Biochemist: The binder covers a face of beta strands and the neighbouring loops on a putative T6SS immunity periplasmic lipoprotein from Erwinia.

The target sequence is: MKRVIIIAAAVSVLTGCQLEEPPFEVMQVNSFNNQPCFIIPEDVANKKDKLTSNGVMVSWLDQKQWKVISPPGDSLPERTVSAGECTIWGNISWNPGEYSVLMRLNNASENDSLRLRSDFFIMKDNSGRITVINKN

The starting minibinder, 63 residues long, is: DSLEVRIGKEIGHYLLEQVMEEYGVSEYNPIYQALKNKIRDIKTVDEISKVISNVLGFRKMLQ

The predicted pose of the binder on its target:
Amino acid sequence: MKRVIIIAAAVSVLTGCQLEEPPFEVMQVNSFNNQPCFIIPEDVANKKDKLTSNGVMVSWLDQKQWKVISPPGDSLPERTVSAGECTIWGNISWNPGEYSVLMRLNNASENDSLRLRSDFFIMKDNSGRITVINKN
Amino acid sequence: DSLEVRIGKEIGHYLLEQVMEEYGVSEYNPIYQALKNKIRDIKTVDEISKVISNVLGFRKMLQ
């Protein structure tokens, strides 16, 4: 007669799928050549020499509904990005309004990635000049 | 909507919710909301593959 003595089903599982969002670093947004440009913080890029990105995913708040205006999927060509530089991504038609932008940053030397987020407003004056206001 | 469009919407919503669950994305995330709205607004079969591609691209950005 075989005895199965005890299978301790101790299931104190801290579910690895917490309902919290992944940690996002914040990136600043400025205006350059009458369009938004994105700045990687120095403390995010510190000691990382090989940072690249395939672009940004852009959501715009239009009449109380978020819309994708820069689809991610097919990715722009991978670019080297440097901390402190204000980078322009793609040919995007920037209307006035509220934005949320996501960027994935790859660190090839450490086989690691970072997620950055920027939330901002675009205002446009009568001459068509934009102003970018960070919500962070 | 046609049957193909309705099925495509169901697949799109399922995939988006799986991304949310996998990465713990908030329902208040603006990009999630934008994708959810884009799935809701599909009208043609041709749009289905484009919208699915956008959802998978979002997943890639979160990896």

How do the two meet?

Structural biologist: The binder's second helix lies across target W66, K67 and V68, while its third helix covers target M57 and L102 and reaches toward R104 and R115. All structures and binding outcomes here are computed predictions, not measurements.

Biochemist: Take each variant against the best design so far, its parent. Does M61->E strengthen binding?

Structural biologist: No, predicted binding gets far weaker. Binder M61, on the third helix, nestles among target V56, P72, L102, M103 and R104. With glutamate the binder cannot be placed reliably, probably because burying a charge in this mostly nonpolar pocket is costly.

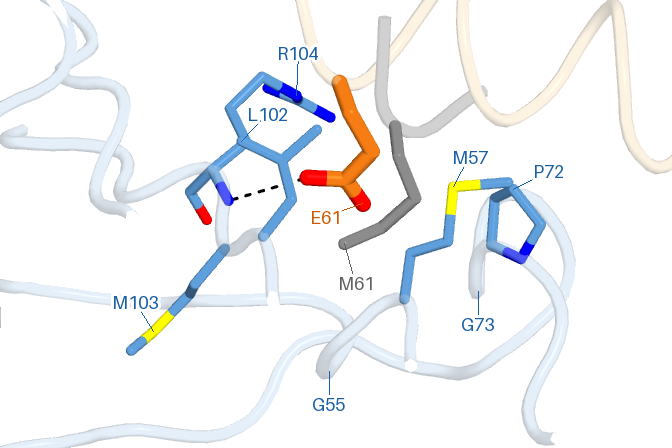
M61->E near target P72, L102, M103 and R104, with the old side chain gray, the new one orange and target residues blue. Each close-up shows one of several predicted models, with close polar atoms joined by dashes; only those that persist from model to model count as bonds in the text.

Biochemist: If the P30->I variant were made, would it lose grip on the target?

Structural biologist: Yes, its modelled grip would loosen greatly. Isoleucine at this second-helix position still meets target W66 and S100, but the backbone hydrogen bond to target S59 disappears, and binder A34 loses target V68. Proline's compact ring may help seat the helix.

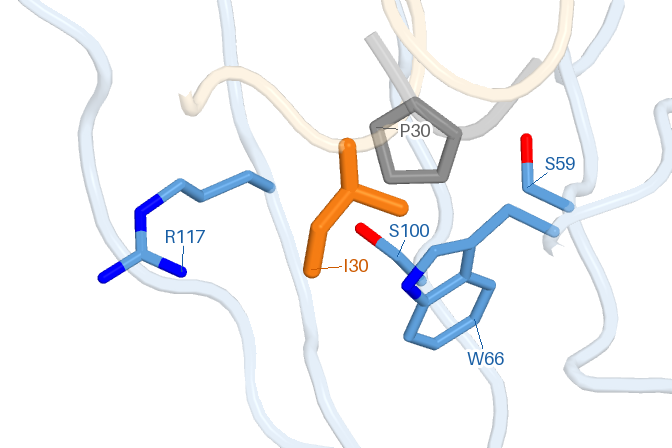
P30->I beside target S59, W66 and S100.

Biochemist: Explain what Q33->E does to binding.

Structural biologist: It impairs predicted binding. Both side chains rest against target W66 from the second helix, so the contacts don't explain the loss. A neutral amide may suit the aromatic ring better than a negative charge.

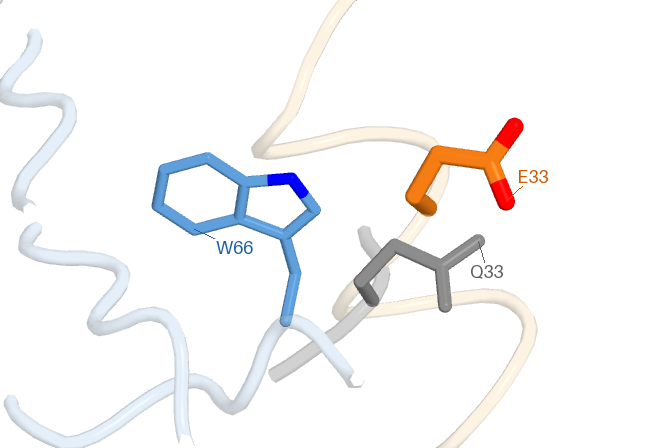
Q33->E beside target W66.

Biochemist: Does G24->H strengthen binding?

Structural biologist: No, computed binding stays about the same. Binder G24, in a loop, makes a backbone hydrogen bond with target E21. Histidine only brushes target L19 through P22, so that bond appears dispensable.

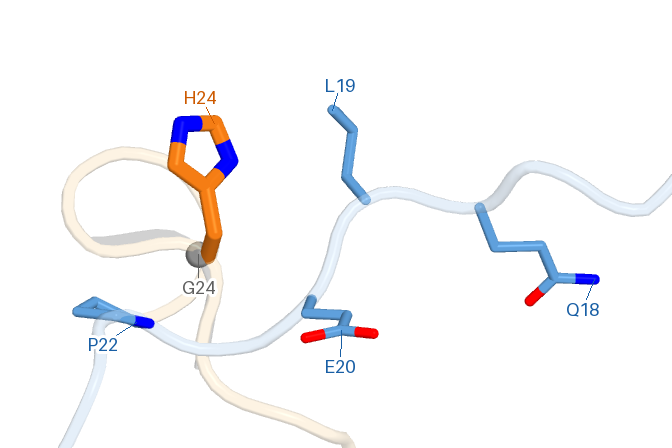
G24->H near target L19, E20 and P22.

Biochemist: Would a Y23->F/K38->S variant lose grip?

Structural biologist: No, its predicted grip would tighten, and it becomes the parent. Binder position 23 grazes target P22 with either ring. Binder K38 has no lasting contact, whereas serine lightly meets target V68, and binder M61 gains target M57. This variant alone cannot divide the credit between the changes.

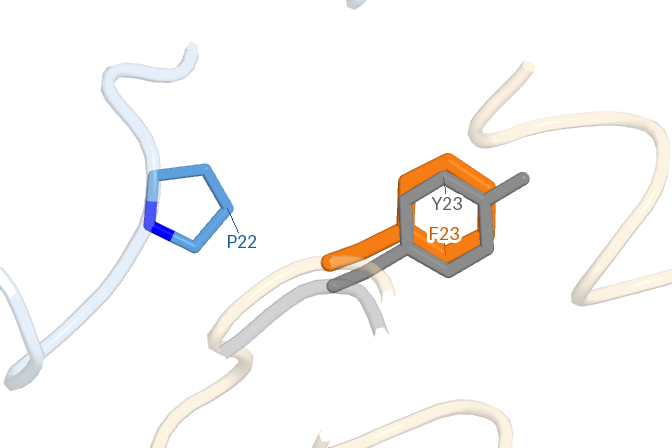
Y23->F beside target P22.

Biochemist: Explain what N54->D/M61->F does to binding.

Structural biologist: It impairs modelled binding. On the third helix, aspartate keeps faint contact with target M57 and P71 but loses V68 and P72. Phenylalanine has the same pocket neighbours as methionine. The new charge, the rigid ring or both could be responsible.

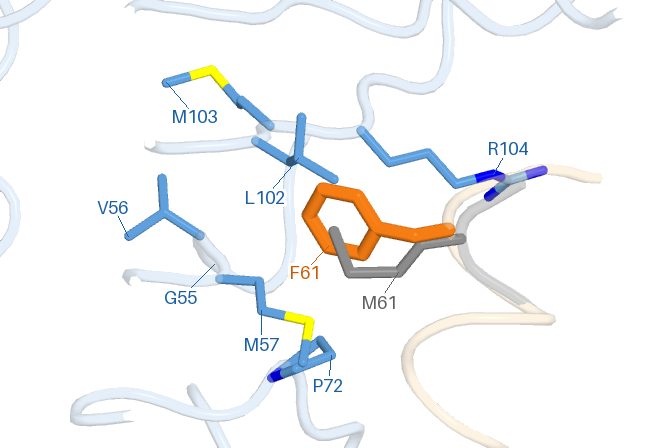
M61->F among target M57, P72, L102 and R104, with the old binder overlaid on the new pose.

Biochemist: Does A34->F strengthen binding?

Structural biologist: No, binding is predicted to get much weaker. Phenylalanine still meets target W66, K67 and V68, but binder L35 loses target M57 and V68, and binder P30 loses its bond to target S59. The ring seems to wedge the second helix away where alanine lets it lie close.

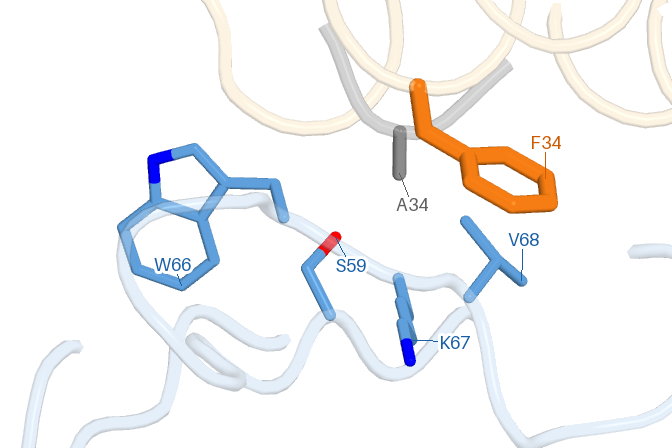
A34->F against target W66, K67 and V68.

Biochemist: If F58->K were made, would the binder lose grip?

Structural biologist: Yes, its expected grip would loosen sharply. Binder F58, on the third helix, covers target M57 and L102, and with lysine no dependable bound arrangement emerges. A flexible, charged chain is probably poor cover for this greasy patch.

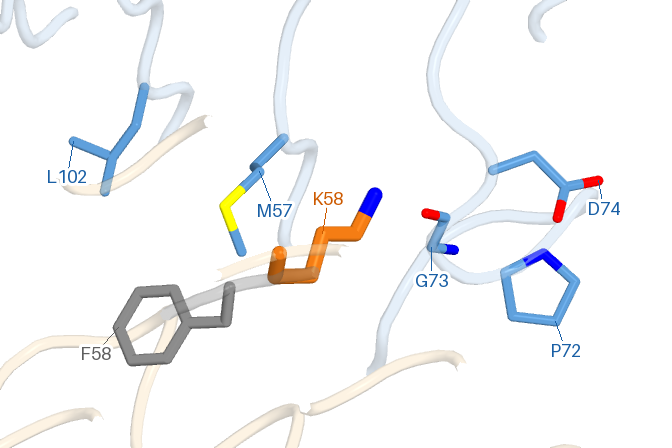
F58->K near target M57, P72 and L102.

Biochemist: Explain what F58->Y does to binding.

Structural biologist: It enhances predicted binding and is carried forward. Tyrosine keeps an aromatic ring on target M57 and L102. Binder N54 settles against target P72, while binder I31 trades target L102 for S59. The hydroxyl shows no hydrogen bond to the target, so the gain may come from a subtle reseating.

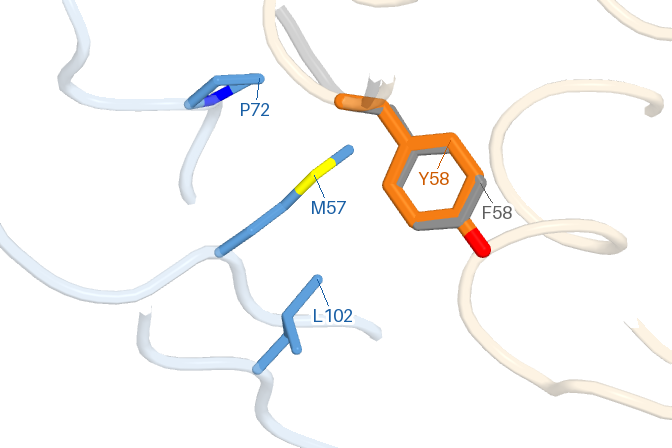
F58->Y near target M57, P72 and L102.

Biochemist: Does L62->D strengthen binding?

Structural biologist: No, computed binding gets far weaker. Binder L62, at the end of the third helix, leans on target F24, and aspartate leaves the binder's placement uncertain. Although target R115 is nearby, a negative charge apparently cannot replace that hydrophobic contact.

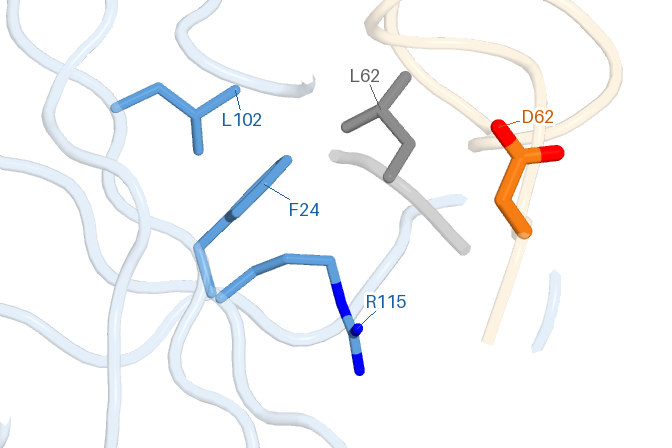
L62->D near target F24, L102 and R115, with the variant overlaid on the parent's pose.

Biochemist: Would a P30->M/A34->V variant lose grip?

Structural biologist: Yes, its modelled grip would loosen greatly. In the parent, P30 meets target S59, W66 and S100, and A34 meets target W66, K67 and V68. The variant finds no convincing fit. Both changes add bulk around target W66, so crowding is plausible, though neither can be singled out.

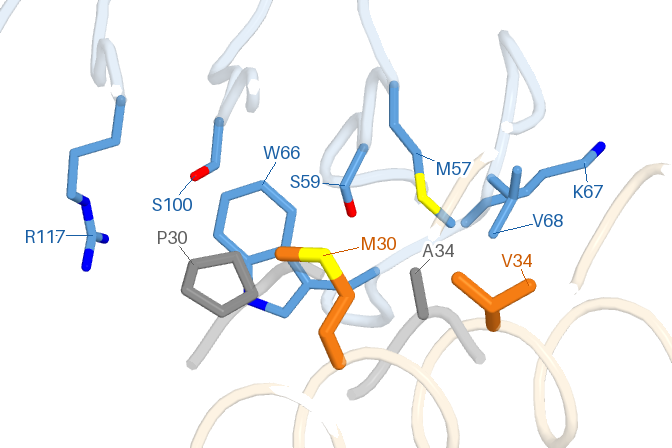
P30->M/A34->V near target S59, W66, V68 and S100, with the variant overlaid on the parent's pose.

Biochemist: Explain what Q63->M does to binding.

Structural biologist: It leaves predicted binding essentially unchanged, so the parent stays. The binder's terminal residue keeps its hydrogen bond to target S113 and loses the one to R115. These use its backbone, which may be why the side chain matters little.

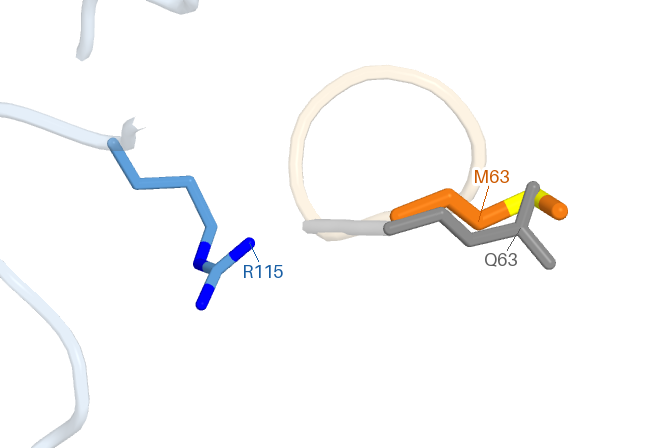
Q63->M beside target R115.

Biochemist: Does F23->L strengthen binding?

Structural biologist: No, modelled binding stays about the same. Binder F23 skims target E20, E21 and P22, and leucine skims only P22. Binder I31 also shifts from target S59 to V101 and L102. The end of the first helix seems not to need a ring.

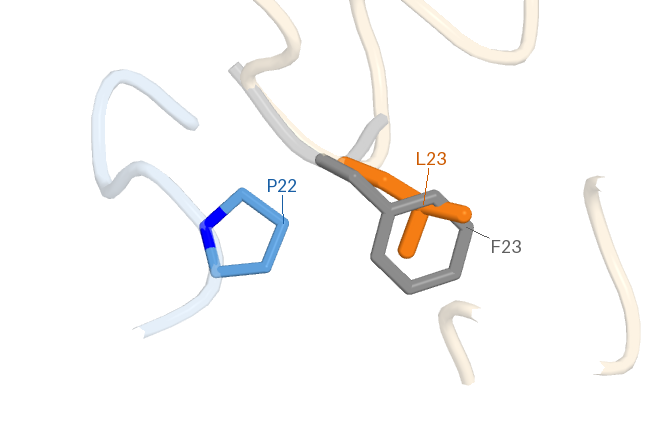
F23->L beside target P22, with the old binder overlaid on the new pose.

Biochemist: If G24->R were made, would the binder lose grip?

Structural biologist: No, its predicted grip stays much the same. Glycine here only grazes target E20 and E21, and arginine grazes E21 without forming a salt bridge. Merely bringing opposite charges near each other at this edge appears to earn little.

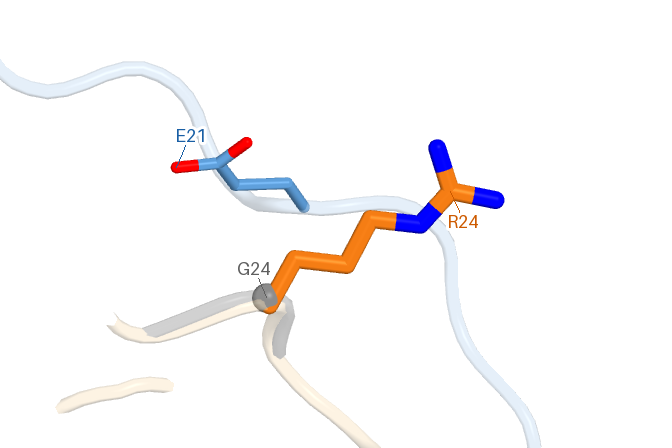
G24->R beside target E21, with the old binder overlaid on the new pose.

Biochemist: Explain what K43->E/M61->F does to binding.

Structural biologist: It impairs computed binding. Binder position 43, in a loop, has no persistent target contact either way. Phenylalanine keeps methionine's neighbours and adds target V56, but binder Q63 loses its bond to target S113. Both variants carrying M61->F fare worse, which casts suspicion on the ring without isolating it.

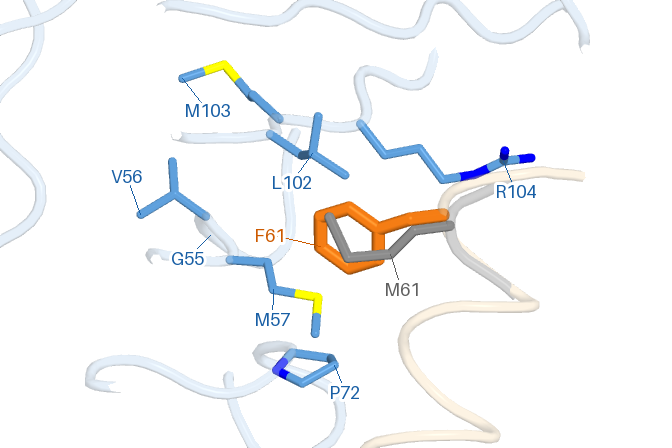
M61->F among target V56, M57, P72 and L102, with the old binder overlaid on the new pose.

Biochemist: Does F23->Y strengthen binding?

Structural biologist: No, predicted binding stays about the same, and the parent keeps F23. Tyrosine gives up the faint contacts with target E20 through P22 at no evident cost. That suggests K38->S mattered more in the earlier pair, although the parent has since changed.

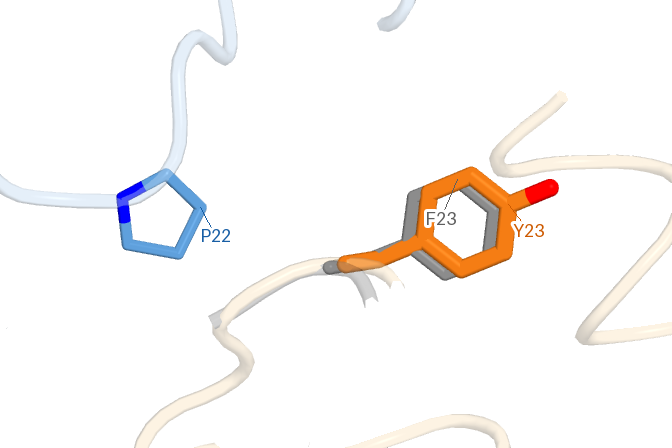
F23->Y beside target P22.

Biochemist: Would an R40->E/Y58->F variant lose grip?

Structural biologist: Yes, its expected grip would loosen. Binder R40 hydrogen-bonds to target Q65, and glutamate loses that link. Phenylalanine still covers target M57 and L102 but undoes a favourable change, so the cost of losing arginine alone is unclear.

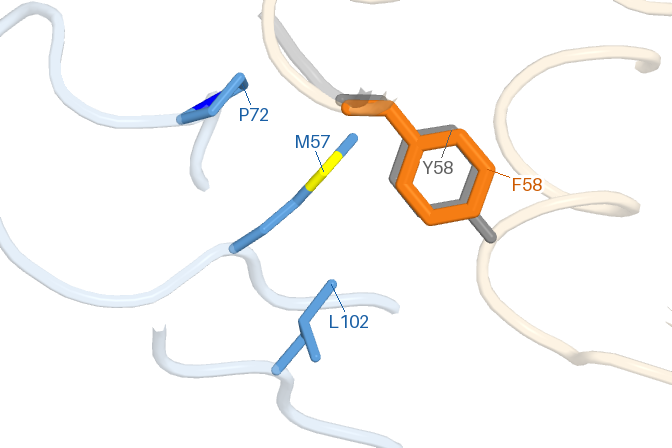
Y58->F near target M57, P72 and L102.

Biochemist: Explain what I31->H does to binding.

Structural biologist: It enhances predicted binding, and this variant becomes the parent. Binder I31, on the second helix, touches target M57 and S59. Histidine fits against target M57, S100, V101 and L102 and hydrogen-bonds to S59 and S100. Its polar ring seems to suit this mixed surface, even though binder P30 and Q63 lose their respective bonds to target S59 and S113.

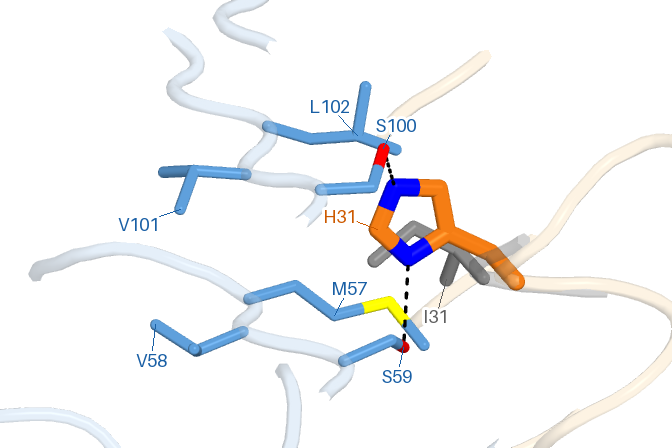
I31->H among target M57, S59, S100, V101 and L102.

Biochemist: Does H31->E strengthen binding?

Structural biologist: No, computed binding stays about the same, so histidine remains. Glutamate retains contact with target M57 and L102 and the bond to S100, but loses V101 and the bond to S59. A new salt bridge with target R117 may compensate.

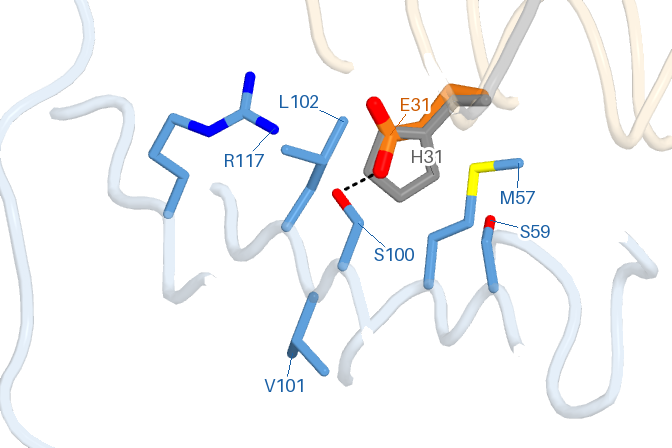
H31->E near target M57, S100, L102 and R117.

Biochemist: Which design comes out best overall?

Structural biologist: The one carrying Y23->F/I31->H/K38->S/F58->Y. It is predicted to bind far better than the start, with a confidently modelled interface.

Its sequence is: DSLEVRIGKEIGHYLLEQVMEEFGVSEYNPHYQALKNSIRDIKTVDEISKVISNVLGYRKMLQ

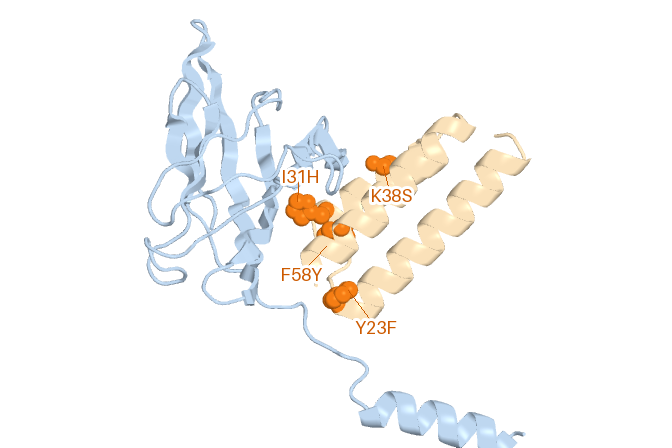
The final complex, with the target pale blue, the binder pale orange and side chains that differ from the start as orange spheres.

Biochemist: What does this target want from a binder?

Structural biologist: The predictions favor hydrophobic cover from the binder's third helix. That means an aromatic ring at 58, preferably tyrosine, over target M57 and L102, methionine at 61 in the pocket by target P72 and M103, and leucine at 62 against target F24. The charged replacements tried at these positions are all heavily disfavored, and phenylalanine at 61 is suspect.

On the binder's second helix, they favor a close fit around target W66, with proline at 30, alanine at 34 and glutamine over glutamate at 33. Added bulk at 30 or 34 is best avoided. Position 31 does best with a side chain that both lies against the strands and hydrogen-bonds to target S100, as histidine and glutamate do. Serine at 38 and arginine at 40 are reasonable to keep, on less direct evidence. Binder positions 23, 24 and 63 tolerate the changes tried, with little effect on predicted binding.